Engineer: The target is a thioredoxin-like protein from Lachnospiraceae: MQVTLIVLFAHWCPKCNMMMPVVDEIEEVYKEQLEVVRIDIEKETEIAKDYSIQIVPTFVIMKQGNEVMRMAGIIGEEILKKRIETVIGK

The starting antibody Fv is: VH: EVQLLESGGGLVQPGGSLRLSCAASGFTIRRYNMNWVRQAPGKGLEWVSSISEFTDTTYYADSLKGRFTISRDNSKNTLYLQMNSLRAEDTAVYYCARLDFSRKSIWGQGTLVTVSS VL: QSVLTQPPSASGTPGQRVTISCTGTSSNILEDNPVSWYQQLPGTAPKLLIYGDSNRASGVPNRFSGSKSGTSASLAISGLRSEDFADYYCGTIDDSKDSTVFGGGTRLEIK

In silico complex, binder last:
Amino acid sequence: MQVTLIVLFAHWCPKCNMMMPVVDEIEEVYKEQLEVVRIDIEKETEIAKDYSIQIVPTFVIMKQGNEVMRMAGIIGEEILKKRIETVIGK
Amino acid sequence: EVQLLESGGGLVQPGGSLRLSCAASGFTIRRYNMNWVRQAPGKGLEWVSSISEFTDTTYYADSLKGRFTISRDNSKNTLYLQMNSLRAEDTAVYYCARLDFSRKSIWGQGTLVTVSS
Amino acid sequence: QSVLTQPPSASGTPGQRVTISCTGTSSNILEDNPVSWYQQLPGTAPKLLIYGDSNRASGVPNRFSGSKSGTSASLAISGLRSEDFADYYCGTIDDSKDSTVFGGGTRLEIK
């Protein structure tokens, strides 16, 4: 089963910068089970509209191309890992 | 305007092969989960296959027994379904679709595949 | 049989309200995953009515509504009109088989 974490961000966003080390850690820890896709909303404006992005960072968990969970802003590393593991099945 | 246009359907003999194409316009298919869904005459919708957003991970309905291959050419913004070892039960209208059940879907108008002697 | 069960048919008279059910054979399939509803007029491609359990697609009249509770999803159509004669399908993903699934479809007759 493909599980994808889509991280929608902007370069001007301090909260996005704070979360990228957490995203990097998650990508390493779950590299066999999770694909991580980072999307710059200023370069990908149509995706931002399609996902109805209101704030950044936004984290969208996709399962077989279907959005099943969404979180925004500063998210604790343990909370984010727990949410991801719920979708992966750990 | 967002559109999907299928082509490549037609009459084929049992055991034959056929490749369906789906040209996408108004969006970039690499960024979305793309699907083939078929409908046999008088029957319901049956999912056939999908290829994942941003990657080339593929999924297939168990009933296909490895006879079909989904792919896409991102430079042509086109989705494909290679169908081999065709059987009479594969006779259907084949739809190309961008599916996410949490969002708006995009469907093509379908292309008819008839497998008959 | 589909893992999503719909009644094969439903009927009503103009102005009435009908409800079409979509029930998972496992309690988890609908609980964890978003559900969409499609209308298929005779001879046409499926048209999206409802996505994300309850959101109406653009241009869909407010007399169409979707809901989901536990193991079941429902499409409600109020103020029935002759133009509502169609087949109706629910769709979602099936985690256990890494697949996409549709219900068997419901043929709505307007009498």
């Amino acid at each position: 089963m493909q599980v994808t974490l889509i991280v929608l961000f902007a370069h001007w966003c301090p909260k996005c910068n704070m979360m990228m080390p957490v995203v990097d850690e998650i990508e390493e820890v779950y590299k066999e089970q999770l694909e991580v896709v980072r999307i710059d909303i200023e370069k990908e404006t149509e995706i931002a509209k399609d996902y109805s992005i209101q704030i950044v960072p936004t984290f969208v968990i996709m399962k077989q191309g279907n959005e099943v969970m969404r979180m925004a802003g500063i998210i604790g590393e343990e909370i984010l890992k727990k949410r991801i593991e719920t979708v992966i099945g750990k | 305007e967002v559109q999907l246009l299928e082509s490549g359907g037609g009459l084929v003999q049992p055991g034959g092969s056929l490749r369906l194409s789906c040209a996408a316009s108004g969006f970039t298919i690499r960024r979305y989960n793309m699907n083939w869904v078929r409908q046999a005459p008088g029957k319901g919708l049956e999912w056939v296959s999908s290829i994942s957003e941003f990657t080339d991970t593929t999924y297939y309905a168990d009933s296909l027994k490895g006879r079909f291959t989904i792919s896409r050419d991102n430079s042509k913004n086109t989705l494909y379904l290679q169908m081999n070892s065709l059987r009479a039960e594969d006779t259907a209208v084949y739809y190309c679709a961008r599916l996410d059940f949490s969002r708006k879907s995009i469907w093509g108008q379908g292309t008819l595949v008839t497998v008959s002697s | 049989q589909s893992v999503l069960t719909q009644p094969p048919s439903a009927s009503g008279t103009p102005g009435q309200r009908v409800t079409i059910s979509c029930t998972g054979t496992s309690s988890n399939i609908l609980e964890d995953n978003p559900v969409s509803w499609y209308q298929q007029l005779p001879g046409t491609a499926p048209k999206l009515l409802i996505y994300g359990d309850s959101n109406r697609a653009s241009g869909v009249p407010n007399r169409f509504s979707g809901s989901k509770s536990g193991t079941s999803a429902s499409l409600a159509i109020s103020g029935l009109r002759s133009e509502d004669f169609a087949d109706y399908y629910c769709g979602t993903i099936d985690d256990s088989k890494d697949s996409t699934v549709f219900g068997g479809g419901t043929r709505l007759e307007i009498k």

Analyst: All structures and binding outcomes here are computational predictions, and none has been measured.

Engineer: Numbering sequentially along each chain, with HC and LC for the binder's heavy and light chains, what does HC D100I in CDR-H3 do?

Analyst: Predicted affinity decreases sharply. HC Asp100 rests against target Asn66 and hydrogen-bonds to the backbone of target Glu67. An isoleucine side chain cannot make that bond, which may be why the variant has no reliable pose.

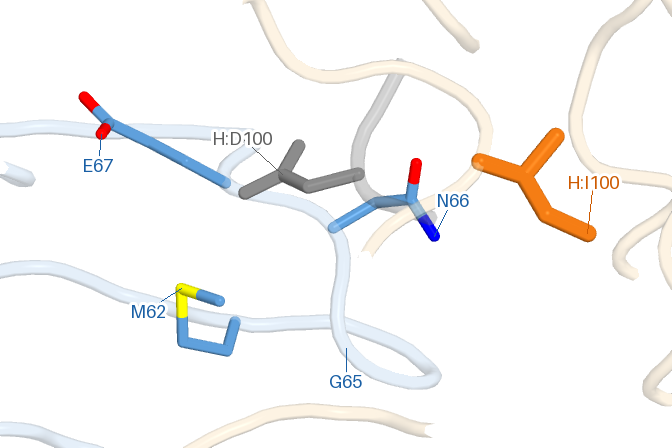
HC D100I is overlaid on the parent's pose near target Asn66 and Glu67, with the old side chain gray, the new one orange and target residues blue. Throughout, dashed lines are the polar contacts of just the one model drawn; only those that persist from model to model count as bonds in the text.

Engineer: What about HC E53Y in CDR-H2?

Analyst: It brings a large decrease in predicted affinity. HC Glu53 only grazes target Thr4, Met62 and Gly65, yet with tyrosine the binder cannot be placed confidently. The ring may be too bulky there.

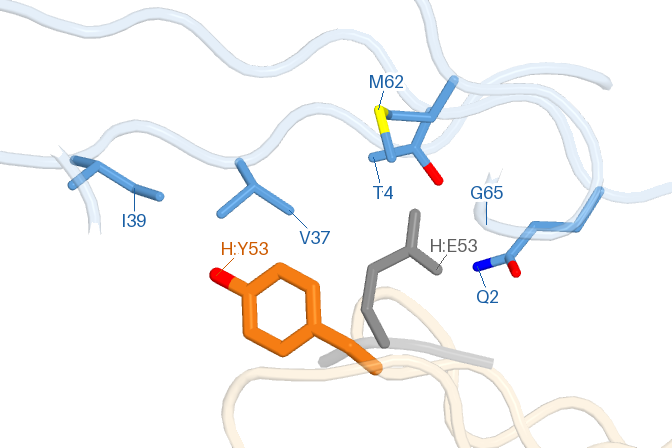
HC E53Y is overlaid on the parent's pose near target Thr4, Met62 and Gly65.

Engineer: And HC S102T in CDR-H3?

Analyst: Predicted affinity decreases steeply. HC Ser102 lies against target Glu67, while threonine leaves the pose uncertain. The hydroxyl is retained, so the added methyl may crowd the site or alter the loop.

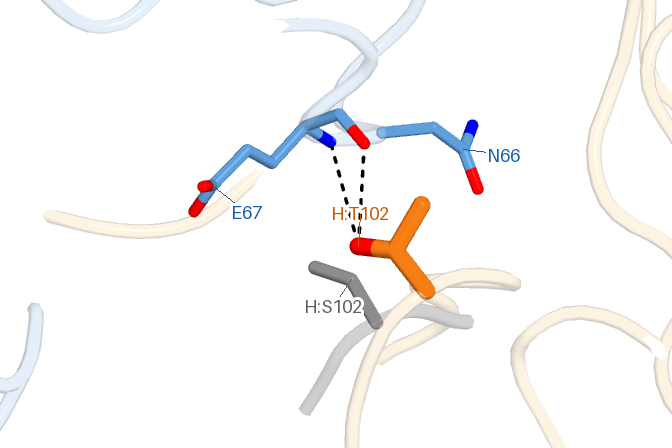
HC S102T is shown with target Asn66 and Glu67.

Engineer: How does HC F101D, next door, fare?

Analyst: Again, predicted affinity decreases greatly. HC Phe101 hydrogen-bonds through its backbone to target Asn66, and the variant has no dependable pose. Aspartate has the same backbone groups, so the ring may help hold the loop in shape.

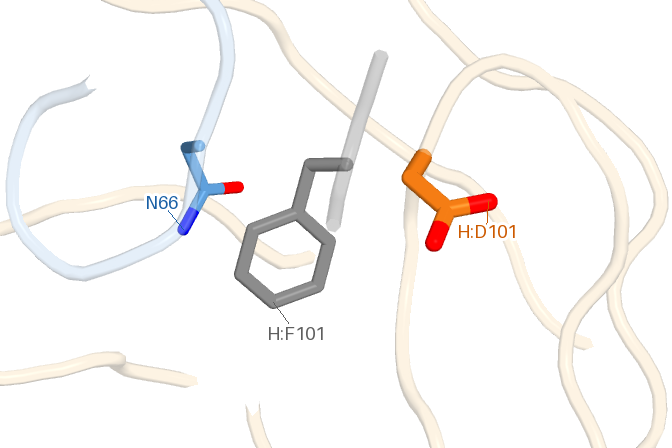
HC F101D is overlaid on the parent's pose beside target Asn66.

Engineer: What happens with HC L99T in the same loop?

Analyst: Predicted affinity decreases. Threonine makes fuller contact with target Gly65 than leucine does, but HC Arg103 loses its salt bridge to target Glu67. That loss may contribute, although the arginine's unfavorable proximity to target Arg70 also disappears.

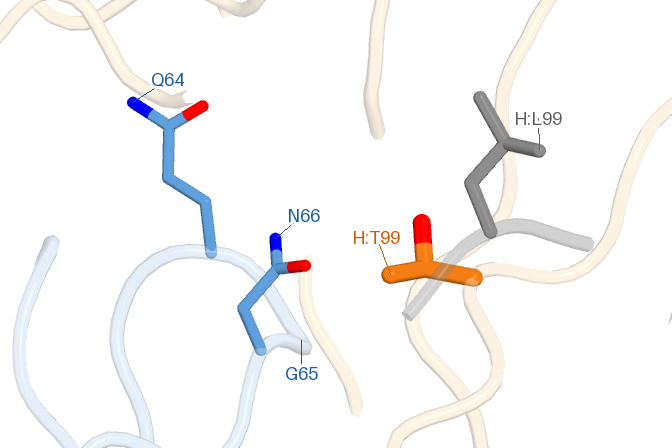
HC L99T is shown with target Gln64, Gly65 and Asn66.

Engineer: And HC R98M, at the base of that loop?

Analyst: That decreases predicted affinity. HC Arg98 brushes target Asp50, whereas methionine has no lasting target contact. Removing a positive charge near that acid may outweigh the gains elsewhere: HC Arg30 forms a salt bridge with target Glu44, and HC Phe101 settles against target Asn66.

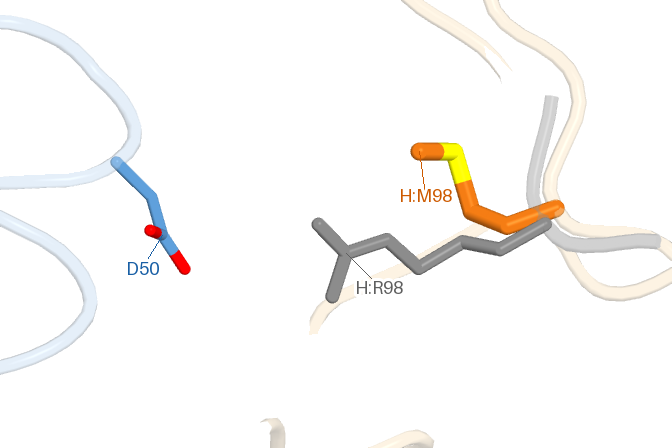
HC R98M is shown with target Asp50.

Engineer: What does LC L30G in CDR-L1 do?

Analyst: Predicted affinity increases, and this variant becomes the parent. Neither residue contacts the target consistently, so the contacts don't explain the gain. Glycine might let the loop adopt a more suitable shape.

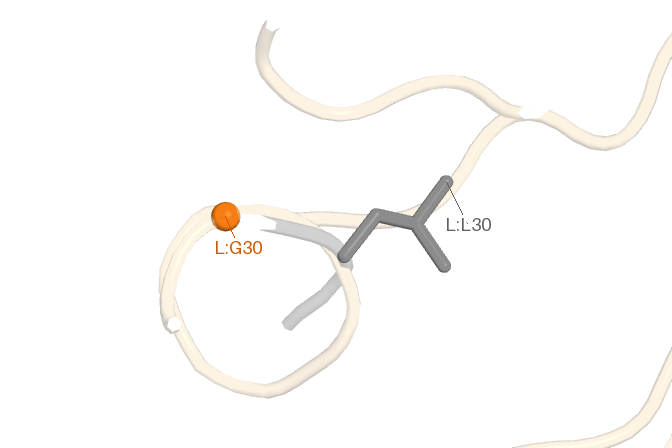
LC L30G is shown with the old binder overlaid on the new pose and no target residue close enough to draw.

Engineer: With LC Gly30 in place, how about HC Y32N in CDR-H1?

Analyst: Predicted affinity is essentially unchanged, so the parent stays. HC Tyr32 lies against target Asp50 and hydrogen-bonds to it, while asparagine hardly reaches it. HC Phe54 also loses contact with target Ile47, but a new salt bridge from HC Arg30 to target Glu44 may compensate.

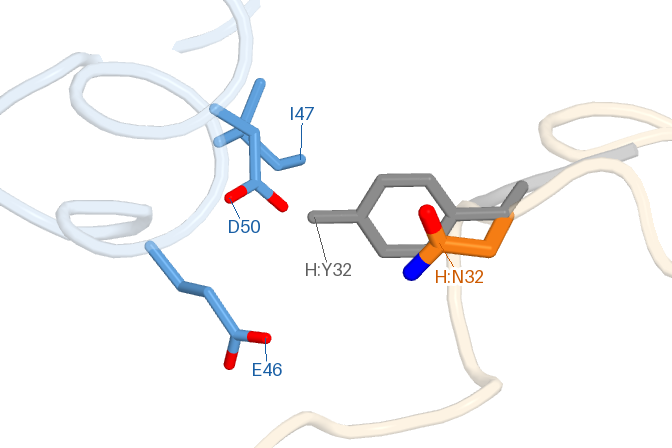
HC Y32N is shown with target Glu46, Ile47 and Asp50.

Engineer: What about HC D100N in CDR-H3?

Analyst: The decrease in predicted affinity is large. Asparagine loses aspartate's bond to the target Glu67 backbone and only skims the surface, although HC Ser102 and HC Asn33 gain bonds to the target backbone. With isoleucine and the similarly sized asparagine both faring badly, the carboxylate itself probably matters.

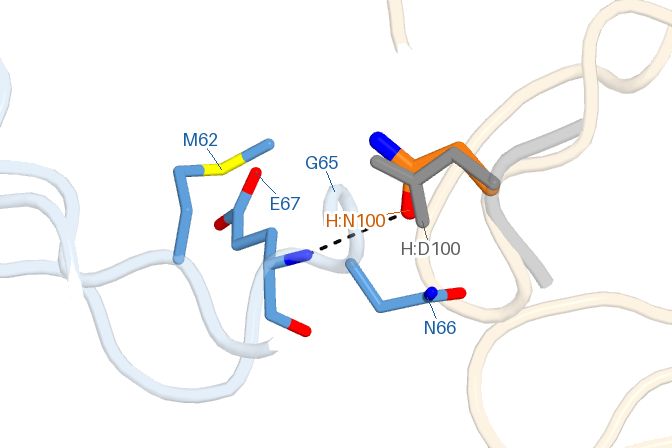
HC D100N is shown with target Met62, Gly65, Asn66 and Glu67.

Engineer: And LC D94E in CDR-L3?

Analyst: Predicted affinity decreases. Aspartate's faint contact with target Gln64 disappears, and neighboring LC Asp95 no longer rests on target Met1. The charge is the same, so the extra length may disturb the loop.

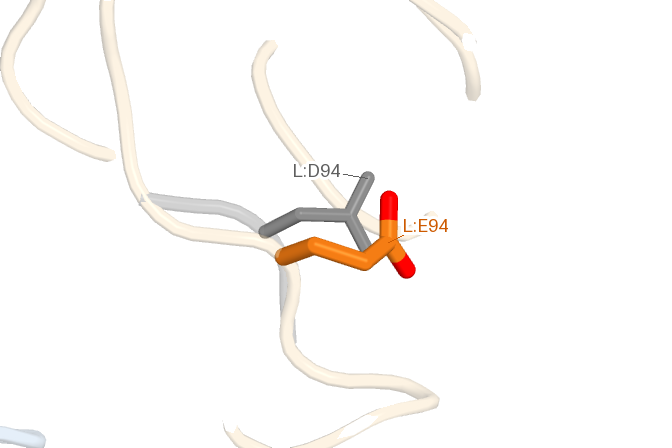
LC D94E is shown with no target residue close enough to draw.

Engineer: What comes of HC T55A in CDR-H2?

Analyst: A sharp decrease in predicted affinity. HC Thr55 sits against target Glu35, and the alanine variant has no trustworthy pose. Threonine's hydroxyl and methyl may support that contact or the loop's turn.

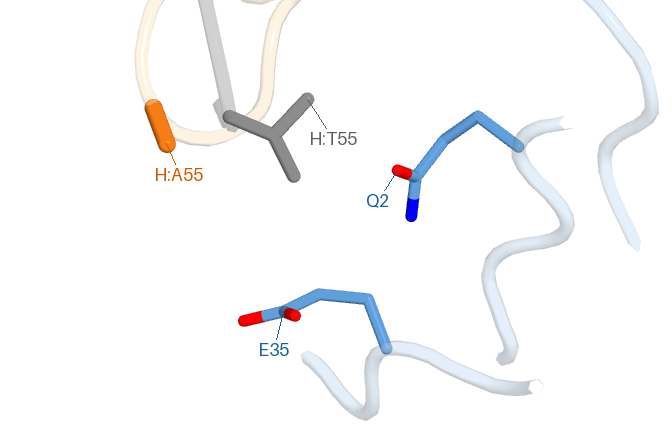
HC T55A is overlaid on the parent's pose near target Gln2 and Glu35.

Engineer: How does LC N33K in CDR-L1 compare with the parent?

Analyst: Predicted affinity decreases greatly. LC Asn33 hydrogen-bonds to target Lys63, and the edit replaces that bond with two positive charges close together. A new salt bridge from LC Asp32 to target Lys63 apparently cannot make up for it.

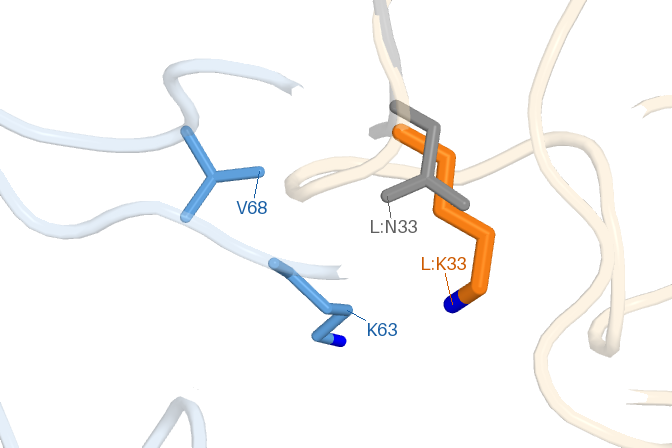
LC N33K is shown with target Lys63 and Val68.

Engineer: What about HC F27L in CDR-H1?

Analyst: Predicted affinity holds about level, and the edit is not kept. Both residues just graze target Glu46. Changes elsewhere may cancel out: for example, HC Tyr32 loses its hydrogen bond to target Asp50, while HC Arg103 gains a salt bridge to that acid.

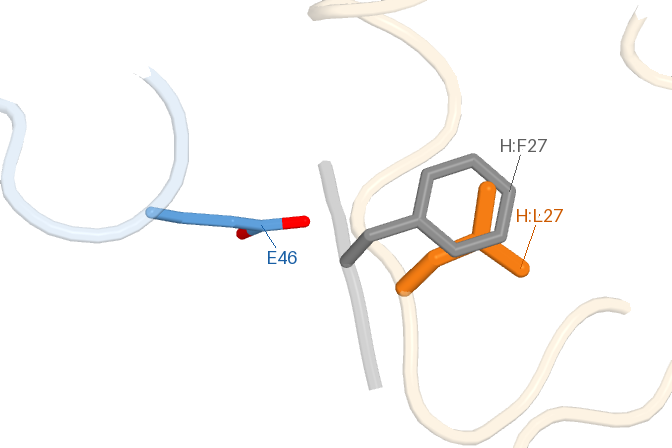
HC F27L is shown with target Glu46.

Engineer: And LC I93W in CDR-L3?

Analyst: It decreases predicted affinity steeply. LC Ile93 nestles against target Lys63, Gln64 and Asn66, whereas tryptophan meets target Pro14, Lys15 and Met18 in a different pose. The large indole probably cannot fit the original site.

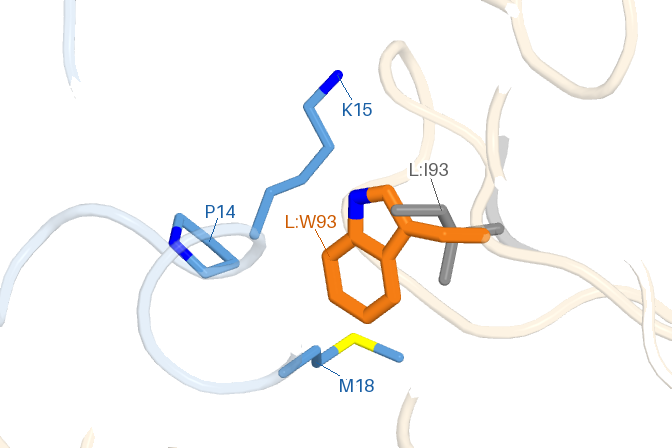
LC I93W is shown near target Pro14, Lys15 and Met18, with the old binder overlaid on the new pose.

Engineer: Back in CDR-L1, what does LC N33I do?

Analyst: Predicted affinity decreases by a wide margin. Isoleucine loses the hydrogen bond to target Lys63 and makes no stable contact in its place. Neutral and positive replacements both fare badly, which points to that bond rather than to repulsion alone.

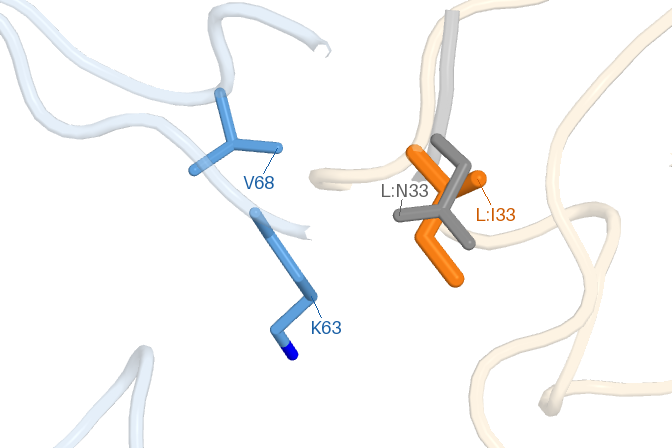
LC N33I is shown with target Lys63 and Val68.

Engineer: How about HC S52E in CDR-H2?

Analyst: This increases predicted affinity and gives a new parent. Serine has no persistent target contact, while the longer glutamate reaches target Gln64. HC Arg30 also gains a salt bridge to target Glu44, and the HC Arg31 backbone bonds to target Tyr51, which HC Arg103 stops resting against. The benefit may come from both the added reach and these shifts.

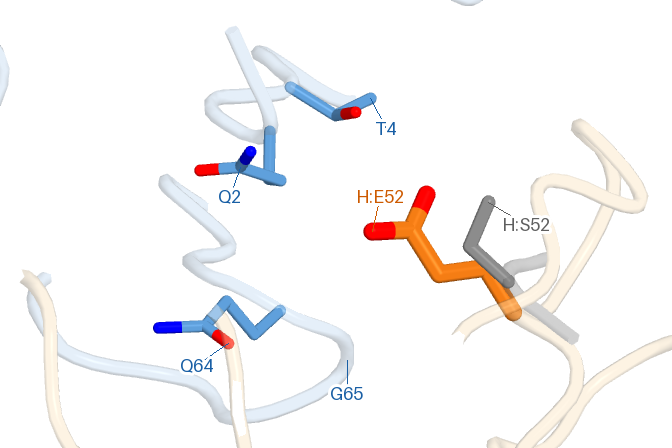
HC S52E is shown with target Gln2, Thr4, Gln64 and Gly65.

Engineer: On that parent, what does HC R31Y in CDR-H1 do?

Analyst: Predicted affinity increases, and the edit is kept. Arginine's salt bridges to target Glu44 and Asp50 give way to a tyrosine that hydrogen-bonds to target Glu44 and lies across target Glu44, Glu46, Ile47 and Asp50. Its backbone bond to target Tyr51 remains. Elsewhere, HC Glu52 gains contact with target Gly65, and HC Arg103 loses its salt bridge to target Glu67. A broad ring with a hydroxyl seems to suit this acidic patch better than a flexible positive side chain.

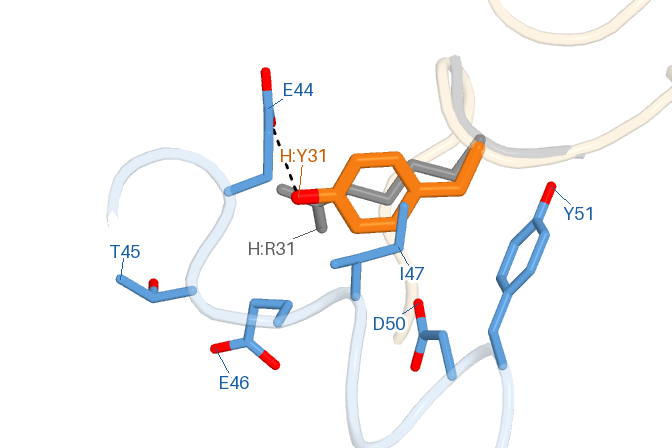
HC R31Y is shown with target Glu44, Glu46, Ile47, Asp50 and Tyr51.

Engineer: Which design is best overall?

Analyst: The one with HC R31Y/S52E and LC L30G. Its predicted affinity is far above the starting design's, and its interface is modelled confidently. Its sequence is: VH: EVQLLESGGGLVQPGGSLRLSCAASGFTIRYYNMNWVRQAPGKGLEWVSSIEEFTDTTYYADSLKGRFTISRDNSKNTLYLQMNSLRAEDTAVYYCARLDFSRKSIWGQGTLVTVSS VL: QSVLTQPPSASGTPGQRVTISCTGTSSNIGEDNPVSWYQQLPGTAPKLLIYGDSNRASGVPNRFSGSKSGTSASLAISGLRSEDFADYYCGTIDDSKDSTVFGGGTRLEIK

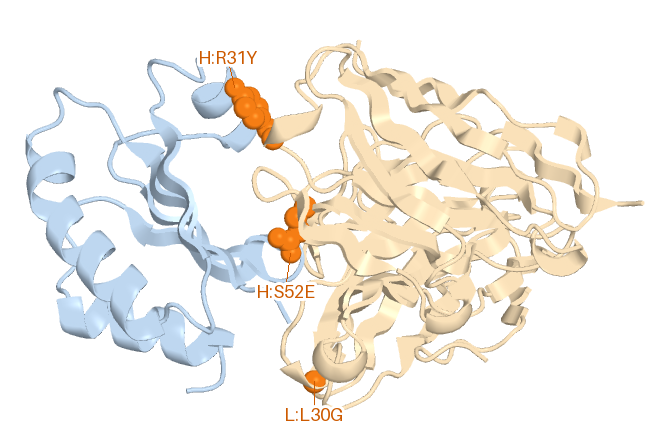
The whole final complex shows the target in pale blue and the binder in pale orange, with side chains that differ from the start as orange spheres.

Engineer: So what does this target want from a binder?

Analyst: Along target Lys63 to Glu67, the predictions favor closely fitted, mostly polar partners. HC Asp100 and the small HC Ser102 bond to the target Glu67 backbone, with aromatic HC Phe101 between them. Target Lys63 takes a hydrogen bond from LC Asn33 and a salt bridge from LC Asp95, while LC Ile93 and the long side chain of HC Glu52 rest against target Gln64.

Around target Glu44 to Tyr51, they favor the ring and hydroxyl of HC Tyr31, beside the salt bridge from HC Arg30. HC Thr55 meets target Glu35, and HC Phe54 covers hydrophobic target Ile6, Val37, Ile39 and Ile47, though no edit tests that ring. Away from direct contact, glycine is preferred to leucine at LC position 30.

The predictions disfavor added bulk at HC Glu53, HC Ser102, LC Ile93 and LC Asp94, trimming HC Thr55, and losing the HC Asp100 carboxylate or the LC Asn33 amide. Every edit tried from HC Arg98 to HC Ser102 decreases predicted affinity, even the conservative ones, so they favor leaving that stretch intact.